# Nanobody design against a Spirochaetota citrate lyase acyl carrier protein

An arginine on a helix marks this site on the citrate lyase acyl carrier protein from Spirochaetota. It shares the helix with two aspartates and a leucine, beside a strand and a glycine-rich loop. All structures and binding effects described here were computed, and none was measured.

Target sequence: MNIVHEASSGTNESGDARITVSPNPSGGLSLELRGPSVARYGDDIRAAALSTLGSLGVTDATVSITEKGALDATIRARLAAACGRAADVGVTPWEAFK

Starting nanobody, 126 residues: QVQLVESGGGLVQAGGSLRLSCAVSGRASALAALGWFRQAPGKEREFVAGIFSVGGKTYVADSAKGRFTISRDNAKNSVYLQMDSLKPEDTALYYCAAALNAYYDGVPRPSAYDYWGQGTQVTVSS

The predicted pose of the binder on its target:
């Protein structure tokens, strides 16, 4: 999946995450994660994000995640939606959970 | 947390080869990138080679290009640095490093890496 422009999914509301995906002209993945759950659950959130990107075949992107108590399933769903929009393709929710 | 343990360093003649290993334990699935740095006496720690967790794209420093190869074995949770055609200027303490947030906008800096091993000494004699 080729990321060709910036796109976002999600909100800054409680239980959600705002995820922005854009092209990375330097190549590779740039992943930035912020939110109140990061100190305790940051490794789980990163693992969920990296797993989702791997399942979608996204190898070159800048990804910013700002979460507010989001569950792993929410992170995966928002990231898949943002990637689909950024690549101008449709993405089903179960591809994010593979 | 993540622990990194290097091995495979030693003394080798110029032109020789060594293979460094890095055992990764703990939450490896959260790591976005893994790499090797080195530090010669009196010098700053410098990037040698890196590999991204997703897609497996690799980067090698210009000083090592064509001579060093980074690889990984996910089944063993290990990262390797194959070093060929070694020169005396390759003599250094070699560190395995891991990053939670992979950033690559040029030569990777040590400040971009969150976990570090203790290092393994490589000495190349003329």
């Amino acid at each position: 999946m080729n990321i060709v422009h910036e796109a976002s999914s999600g909100t800054n509301e409680s239980g959600d995450a705002r995820i922005t995906v854009s092209p990375n002209p330097s190549g590779g993945l740039s992943l930035e994660l912020r939110g109140p759950s990061v100190a305790r659950y940051g490794d789980d959130i990163r693992a969920a994000a990296l797993s989702t990107l791997g399942s979608l075949g996204v190898t070159d992107a800048t990804v910013s995640i700002t979460e507010k108590g989001a569950l792993d399933a929410t992170i995966r769903a928002r990231l898949a939606a943002a990637c689909g929009r950024a690549a101008d393709v449709g993405v089903t929710p179960w591809e994010a959970f593979k | 947390q993540v622990q990194l343990v290097e091995s495979g360093g030693g003394l080798v003649q110029a032109g020789g080869s060594l293979r460094l290993s890095c055992a990764v334990s703990g939450r490896a699935s959260a790591l976005a990138a893994l790499g090797w740095f080195r530090q010669a006496p009196g010098k700053e720690r410098e990037f040698v080679a890196g590999i991204f967790s997703v897609g497996g794209k690799t980067y090698v420093a210009d000083s090592a290009k064509g001579r060093f190869t980074i690889s990984r074995d996910n089944a063993k949770n290990s990262v390797y640095l194959q070093m060929d055609s070694l020169k005396p200027e390759d003599t250094a303490l070699y560190y395995c490093a891991a990053a939670l947030n992979a950033y690559y906008d040029g030569v990777p800096r040590p400040s971009a890496y969150d976990y570090w091993g203790q290092g393994t000494q490589v000495t190349v004699s003329s």

Numbering runs sequentially along each chain and follows no antibody scheme. In the starting model, the binder's CDR1 lay against target Asp43, Asp44 and Leu50, with a salt bridge from its Arg27 to Asp44. CDR2 covered target Gly28, Leu29 and Leu50 and formed a salt bridge with Asp60. CDR3 met the target's helical arginine, Arg46, along with Ser26, Ser30 and Leu31.

Each mutant carried one replacement in the binder and was compared with the reference, the best design up to that point.

## 1. Ser53Thr

Ser53 in CDR2 had no stable contact with the target. The mutant's predicted grip tightened, and it became the reference. Thr53 made no lasting contact either, but binder Tyr59 gained a hydrogen bond to the backbone of target Ser26. The branched side chain may have steadied CDR2.

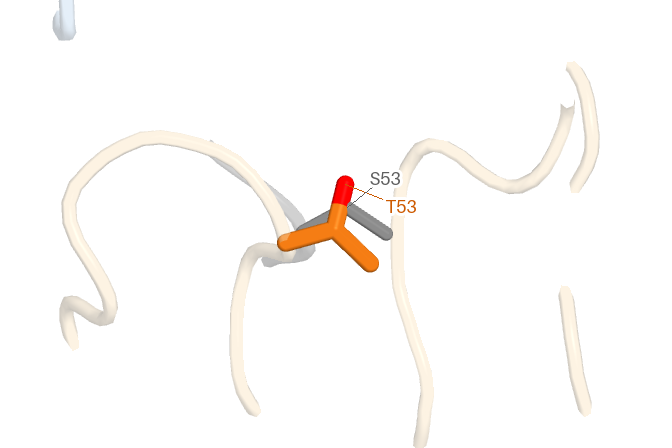
Ser53Thr, with no target residue near enough to draw; close-ups show the old side chain in gray, the new in orange and target residues in blue. Throughout, dashed lines are the polar contacts of just the one model drawn; the text follows the consensus of the predictions, so the two can differ.

## 2. Tyr104Pro

Tyr104 in CDR3 only grazed target Ser26 and Gly27. Predicted binding after the replacement was better than that of the reference, so the proline was carried forward. Pro104 merely brushed target Ser26 and Ser30. Proline restricts the backbone, and the benefit probably came from loop shape.

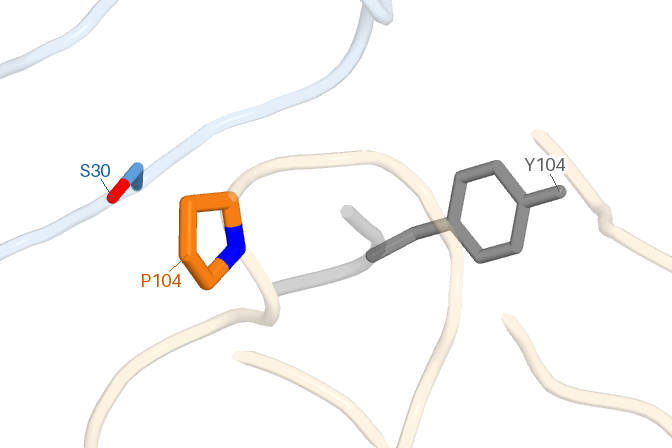
Tyr104Pro near target Ser30, with the old binder laid onto the new pose.

## 3. Val54Arg

Val54 in CDR2 rested on target Leu29 and Leu50. In the prediction, arginine appeared highly detrimental to binding. The mutant could not be placed on the target with confidence, plausibly because a long, charged side chain was a poor match for two leucines.

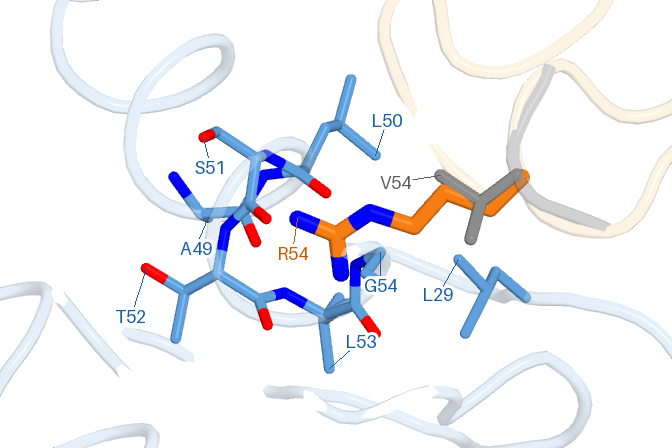
Val54Arg laid onto the earlier pose, near target Leu29, Leu50 and Gly54.

## 4. Pro104Arg

Pro104 had only glancing contact with target Ser26 and Ser30. For arginine, the computed binding verdict was unfavorable. Arg104 did pack against Ser30, but that apparently failed to make up for losing proline's backbone restraint.

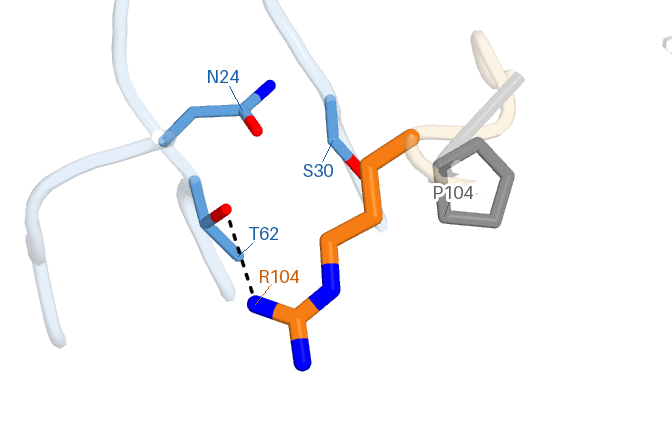
Pro104Arg with target Asn24, Ser30 and Thr62.

## 5. Phe52Gln

Phe52 in CDR2 lay over target Gly28 and Leu29. With glutamine there, the modelled grip loosened. Gln52 kept both contacts and added a hydrogen bond to the Leu29 backbone. A flat ring may cover this exposed stretch better than a flexible amide, which must shed water to bind.

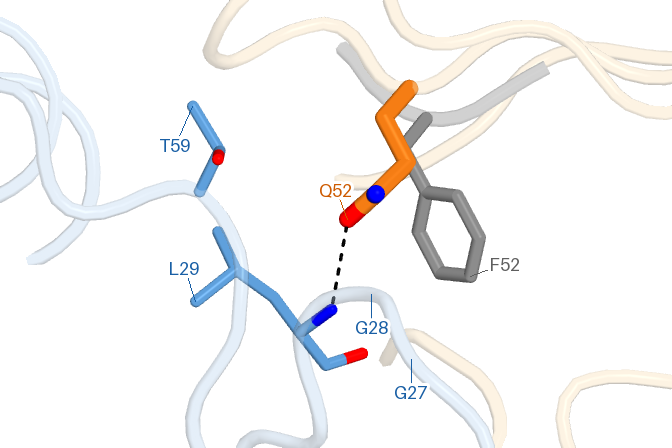
Phe52Gln with target Gly27, Gly28, Leu29 and Thr59.

## 6. Asn101Tyr

Asn101 in CDR3 sat against target Leu31. The mutant was predicted to bind far worse than the reference. No reliable pose emerged, which suggested that the space between the target's strand and helix could not take a large ring.

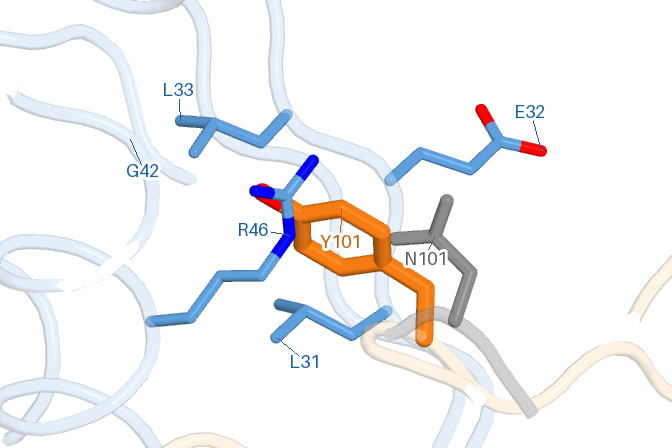
Asn101Tyr laid onto the earlier pose, near target Leu31, Leu33 and Arg46.

## 7. Gly106Ala

Gly106 in CDR3 made no persistent contact with the target. Alanine appeared detrimental to predicted binding. It too stayed off the target, while binder Phe52 lost its packing on target Gly28. Binder Leu100, Asn101 and Ala102 gained hydrogen bonds to target Arg46, Leu31 and Leu29, respectively, so the contacts did not account for the decline.

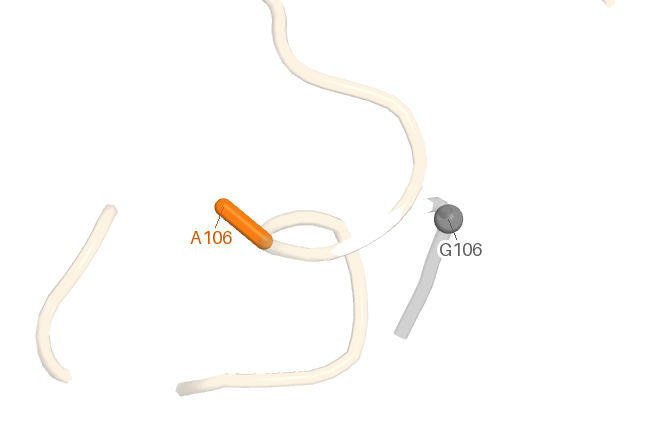
Gly106Ala, with the old binder laid onto the new pose and no target residue near enough to draw.

## 8. Gly106Asn

The same glycine, still without a steady partner on the target, was replaced by asparagine. The computed verdict was strongly unfavorable. Asn106 found no partner either, though binder Pro104 now packed on target Ser26. Together with the alanine result, this suggested that the loop needed glycine's flexibility or its lack of a side chain.

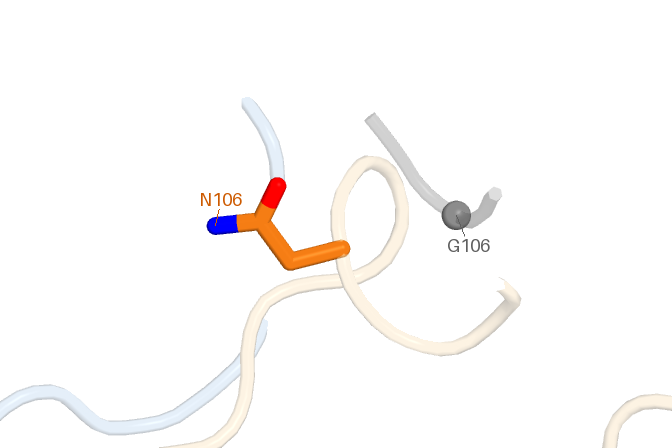
Gly106Asn, with the old binder laid onto the new pose and no target residue near enough to draw.

## 9. Leu34Phe

Leu34, at the end of CDR1, had no regular contact with the target. The predicted grip of the mutant tightened greatly, and it became the reference, now carrying Thr53, Pro104 and Phe34. Phe34 itself stayed clear of the target. However, binder Ala30 gained packing and a backbone hydrogen bond with target Arg46, and binder Phe52 gained packing on target Gly27. This position usually points into a nanobody's core, where the larger ring may have supported the loops in a better fit.

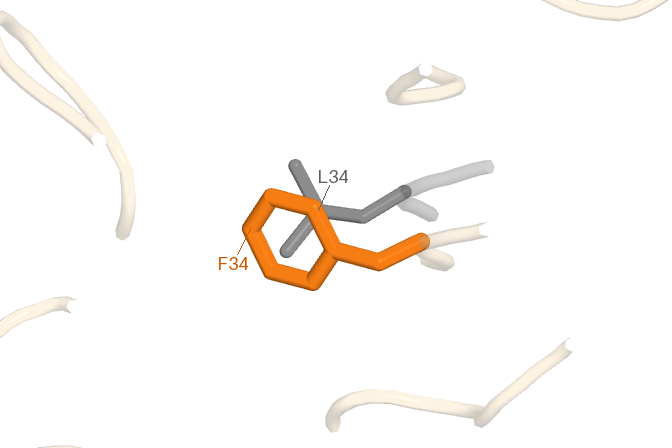
Leu34Phe, with no target residue near enough to draw.

## 10. Ala102Ser

Ala102 in CDR3 packed on target Gly28 and Leu29 and shared a backbone-to-backbone hydrogen bond with Leu29. Modelled binding with serine was far worse than that of the reference. Ser102 hydrogen-bonded to target Leu29, Ser30 and Leu31, but the alanine's packing vanished, as did the contacts that had arrived with Phe34. The hydroxyl may have drawn CDR3 into a different alignment along the strand.

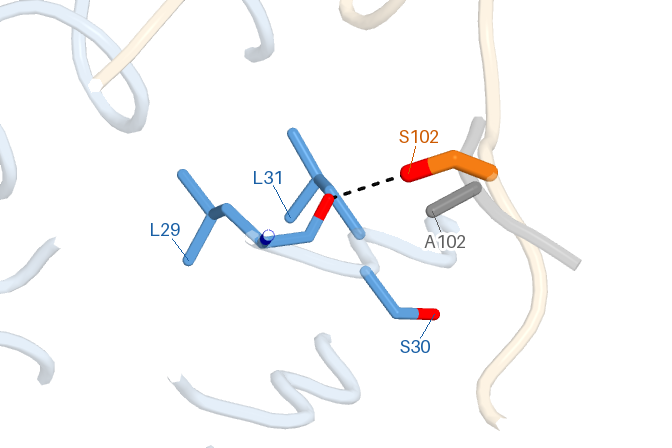
Ala102Ser with target Leu29, Ser30 and Leu31, the old binder laid onto the new pose.

## 11. Val54Tyr

In this reference, Val54 packed against target Leu29, Leu50 and Thr59. Tyrosine appeared very damaging to computed binding. The pose shifted, leaving Tyr54 on target Leu50 and Ser51. Binder Lys57 reached target Thr59 and CDR3 gained backbone bonds to the strand, but binder Arg27 and Ala30 lost packing on the helix. The ring was probably too large for the valine's niche.

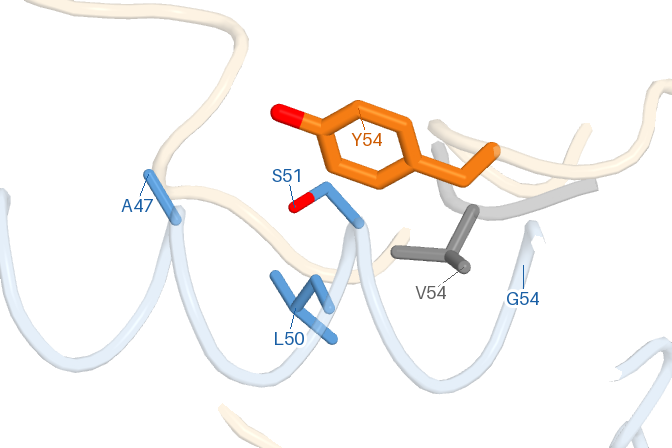
Val54Tyr with target Ala47, Leu50, Ser51 and Gly54, the old binder laid onto the new pose.

## 12. Ala102Leu

Leucine replaced the alanine that sat on target Gly28 and Leu29. The predicted binding verdict was heavily unfavorable. The model gave no trustworthy pose. With the two backbones within hydrogen-bonding distance, there was probably little room for a bigger side chain, even a nonpolar one.

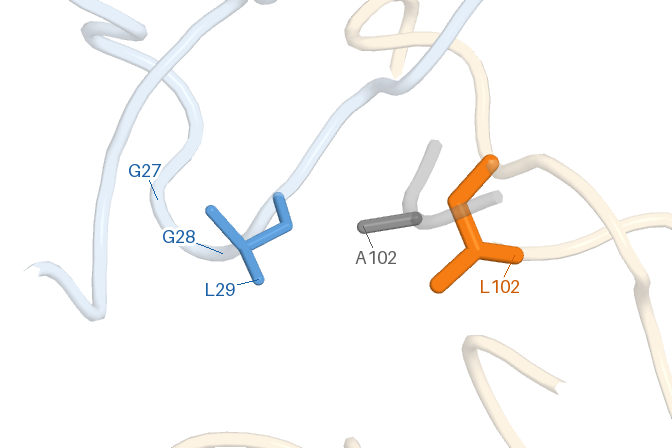
Ala102Leu with target Gly27, Gly28 and Leu29.

## 13. Val54Ser

Serine took the place of the valine lodged among target Leu29, Leu50 and Thr59. The expected grip loosened sharply, and the mutant's pose was uncertain. Serine likely offered too little nonpolar surface. Read alongside arginine and tyrosine, it pointed to a need for a side chain both compact and hydrophobic.

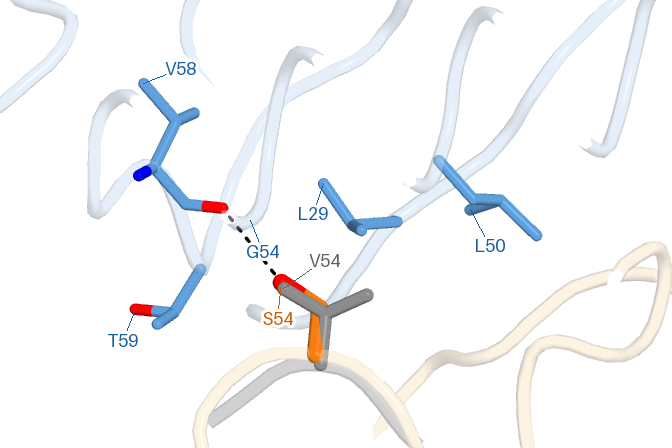
Val54Ser with target Leu29, Leu50, Val58 and Thr59.

## 14. Leu31Met

The binder's Leu31, in CDR1, only skimmed target Leu50. Predicted binding with methionine was on par with that of the reference, which was kept. Met31 touched Leu50 just as lightly. Binder Gln1 gained a backbone hydrogen bond to target Asp43, while binder Ala30 lost packing on target Arg46. This marginal contact seemed to accept either nonpolar side chain.

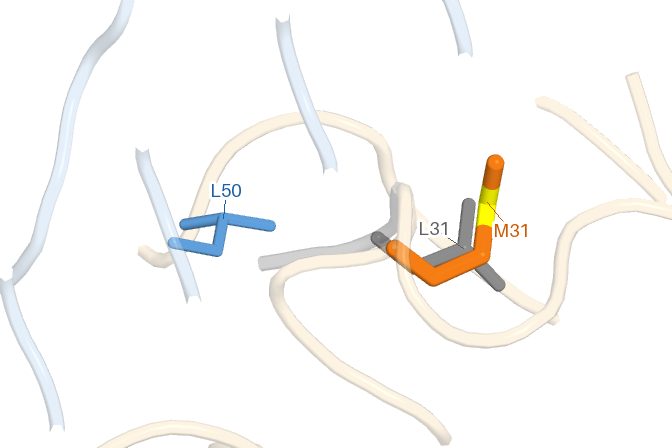
Leu31Met with target Leu50.

## 15. Asn101Asp

Asn101 now packed on target Ser30 and hydrogen-bonded to both Arg46 and the backbone of target Leu31. In the model, aspartate appeared severely detrimental to binding. Asp101 kept the strand contacts and formed a salt bridge with Arg46. Binder Pro104 gained packing on the target's loop, but binder Arg27, Phe52 and Ala102 lost theirs on target Asp44, Gly27 and Gly28, respectively. Partly burying a charge may have cost more than the salt bridge returned.

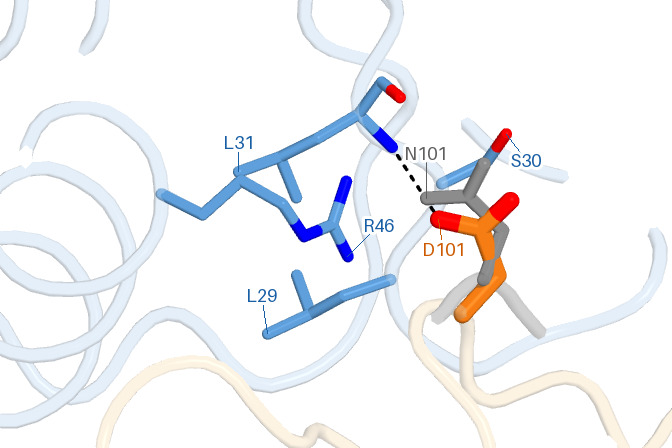
Asn101Asp with target Leu29, Ser30, Leu31 and Arg46.

## 16. Ala32Tyr

Ala32 in CDR1 lightly touched target Leu29, Arg46 and Leu50. For tyrosine, the computed verdict was strongly unfavorable. No dependable pose was found. What looked like room to fill was probably too narrow for a ring.

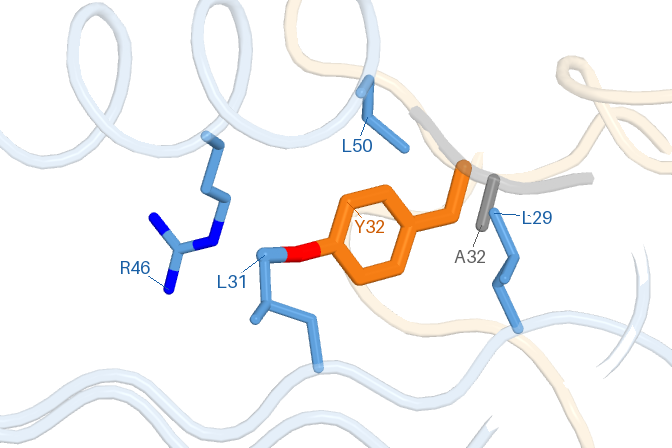
Ala32Tyr with target Leu29, Leu31, Arg46 and Leu50.

## 17. Ala102Gln

Glutamine was substituted for the alanine facing target Gly28 and Leu29. The predicted grip loosened greatly. Gln102 preserved the packing and the backbone bond, and binder Pro104 reached target Gly27. Yet binder Phe52 came off target Gly27 and Gly28, and binder Ala30 lost packing on target Arg46. As with serine and leucine, anything beyond a methyl group seemed to disturb the fit.

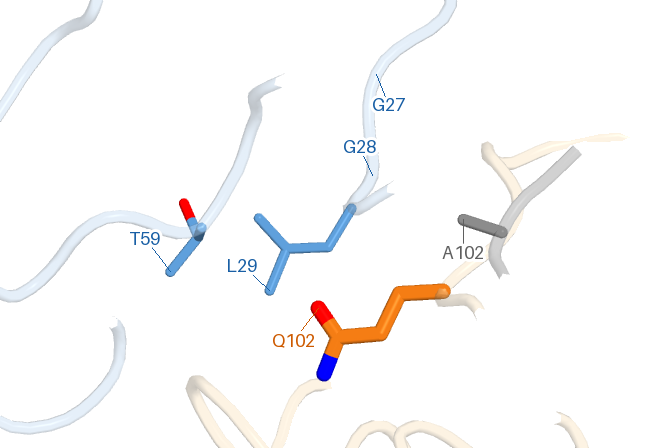
Ala102Gln with target Gly27, Gly28, Leu29 and Thr59.

## 18. Pro104Ile

Pro104 by then just brushed target Ser26. Binding with isoleucine was expected to be far worse than that of the reference. Ile104 only grazed target Ser26 and Gly27. Binder Phe52 gained target Leu29 but lost Gly27, and binder Ala30 lost both its contacts with target Arg46. Since proline outperformed aromatic, charged and aliphatic alternatives, its effect on the backbone was the likeliest explanation.

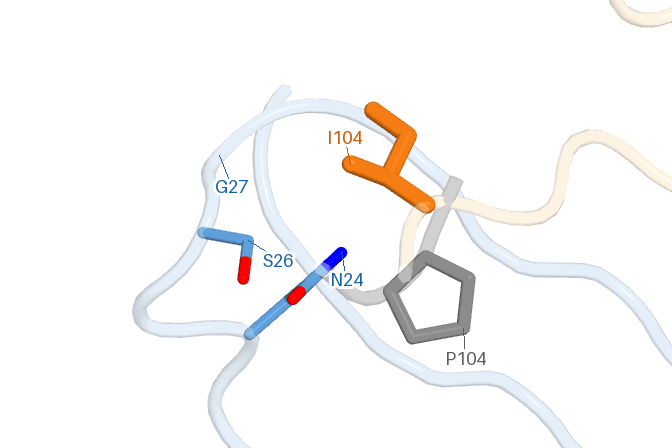
Pro104Ile with target Asn24, Ser26 and Gly27.

## 19. Gly55Tyr

Gly55 in CDR2 made faint contact with target Thr59. Tyrosine appeared highly detrimental to predicted binding. Tyr55 packed on Thr59, and CDR3 gained contacts with target Ser30 and Gly27. Meanwhile binder Val54 lost target Thr59, and binder Phe52 lost target Gly27 and Gly28. The ring may have displaced its neighbors, or the turn may have required glycine.

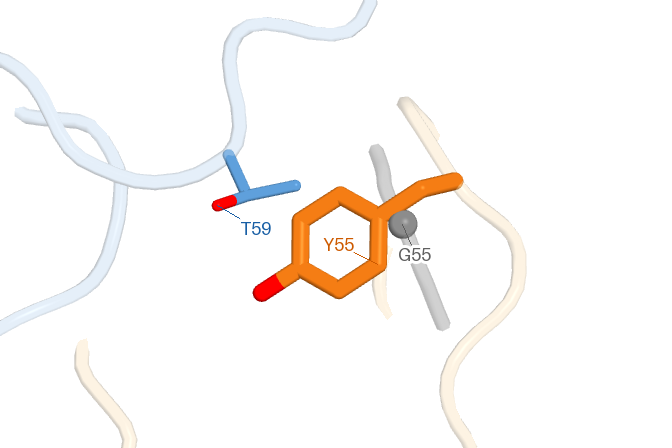
Gly55Tyr with target Thr59.

## The best design

The best design was the mutant from trial 9, combining Leu34Phe, Ser53Thr and Tyr104Pro. It was predicted to bind far better than the starting nanobody, and its interface was modelled with confidence. None of the three new side chains made substantial contact with the target, so they probably acted by shaping the loops.

Final sequence: QVQLVESGGGLVQAGGSLRLSCAVSGRASALAAFGWFRQAPGKEREFVAGIFTVGGKTYVADSAKGRFTISRDNAKNSVYLQMDSLKPEDTALYYCAAALNAYPDGVPRPSAYDYWGQGTQVTVSS

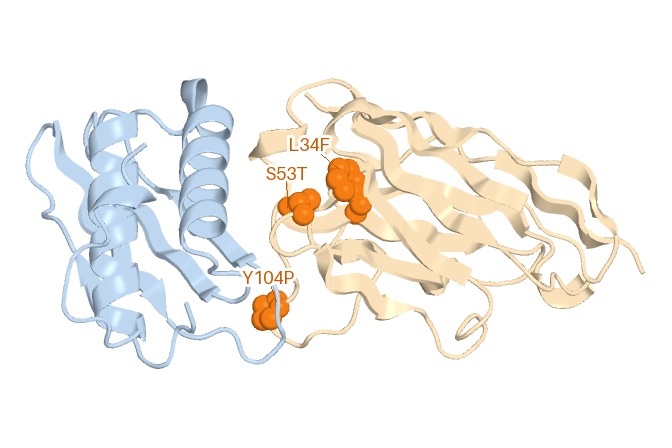
The final complex, with the target in pale blue, the binder in pale orange and the side chains that differ from the start as orange spheres.

## What the predictions favored

On the target's helix, the preferred design held Arg46 with neutral partners: the backbones of binder Ala30 and Leu100, and Asn101. Binder Arg27 packed on target Asp43 and Asp44 and formed a salt bridge with the latter. Of these four binder positions, only 101 was varied, and asparagine was favored there over both aspartate and tyrosine.

Along target Gly27 to Leu31, the predictions favored a close approach, with a flat aromatic ring at binder position 52 and alanine at 102. The patch formed by target Leu29, Leu50 and Thr59 called for a compact hydrophobe at binder position 54, where valine beat larger, charged and polar alternatives. Behind these contacts, the binder did best with Phe34, Thr53, Pro104 and Gly106, while its position 31 accepted leucine or methionine.

The predictions argued against bulk at binder positions 32, 54, 55, 101 and 102, and against new charges at 54, 101 and 104. Extra hydrogen bonds or a salt bridge did not ensure better predicted binding, and often came with lost packing on the target's helix or glycine-rich loop.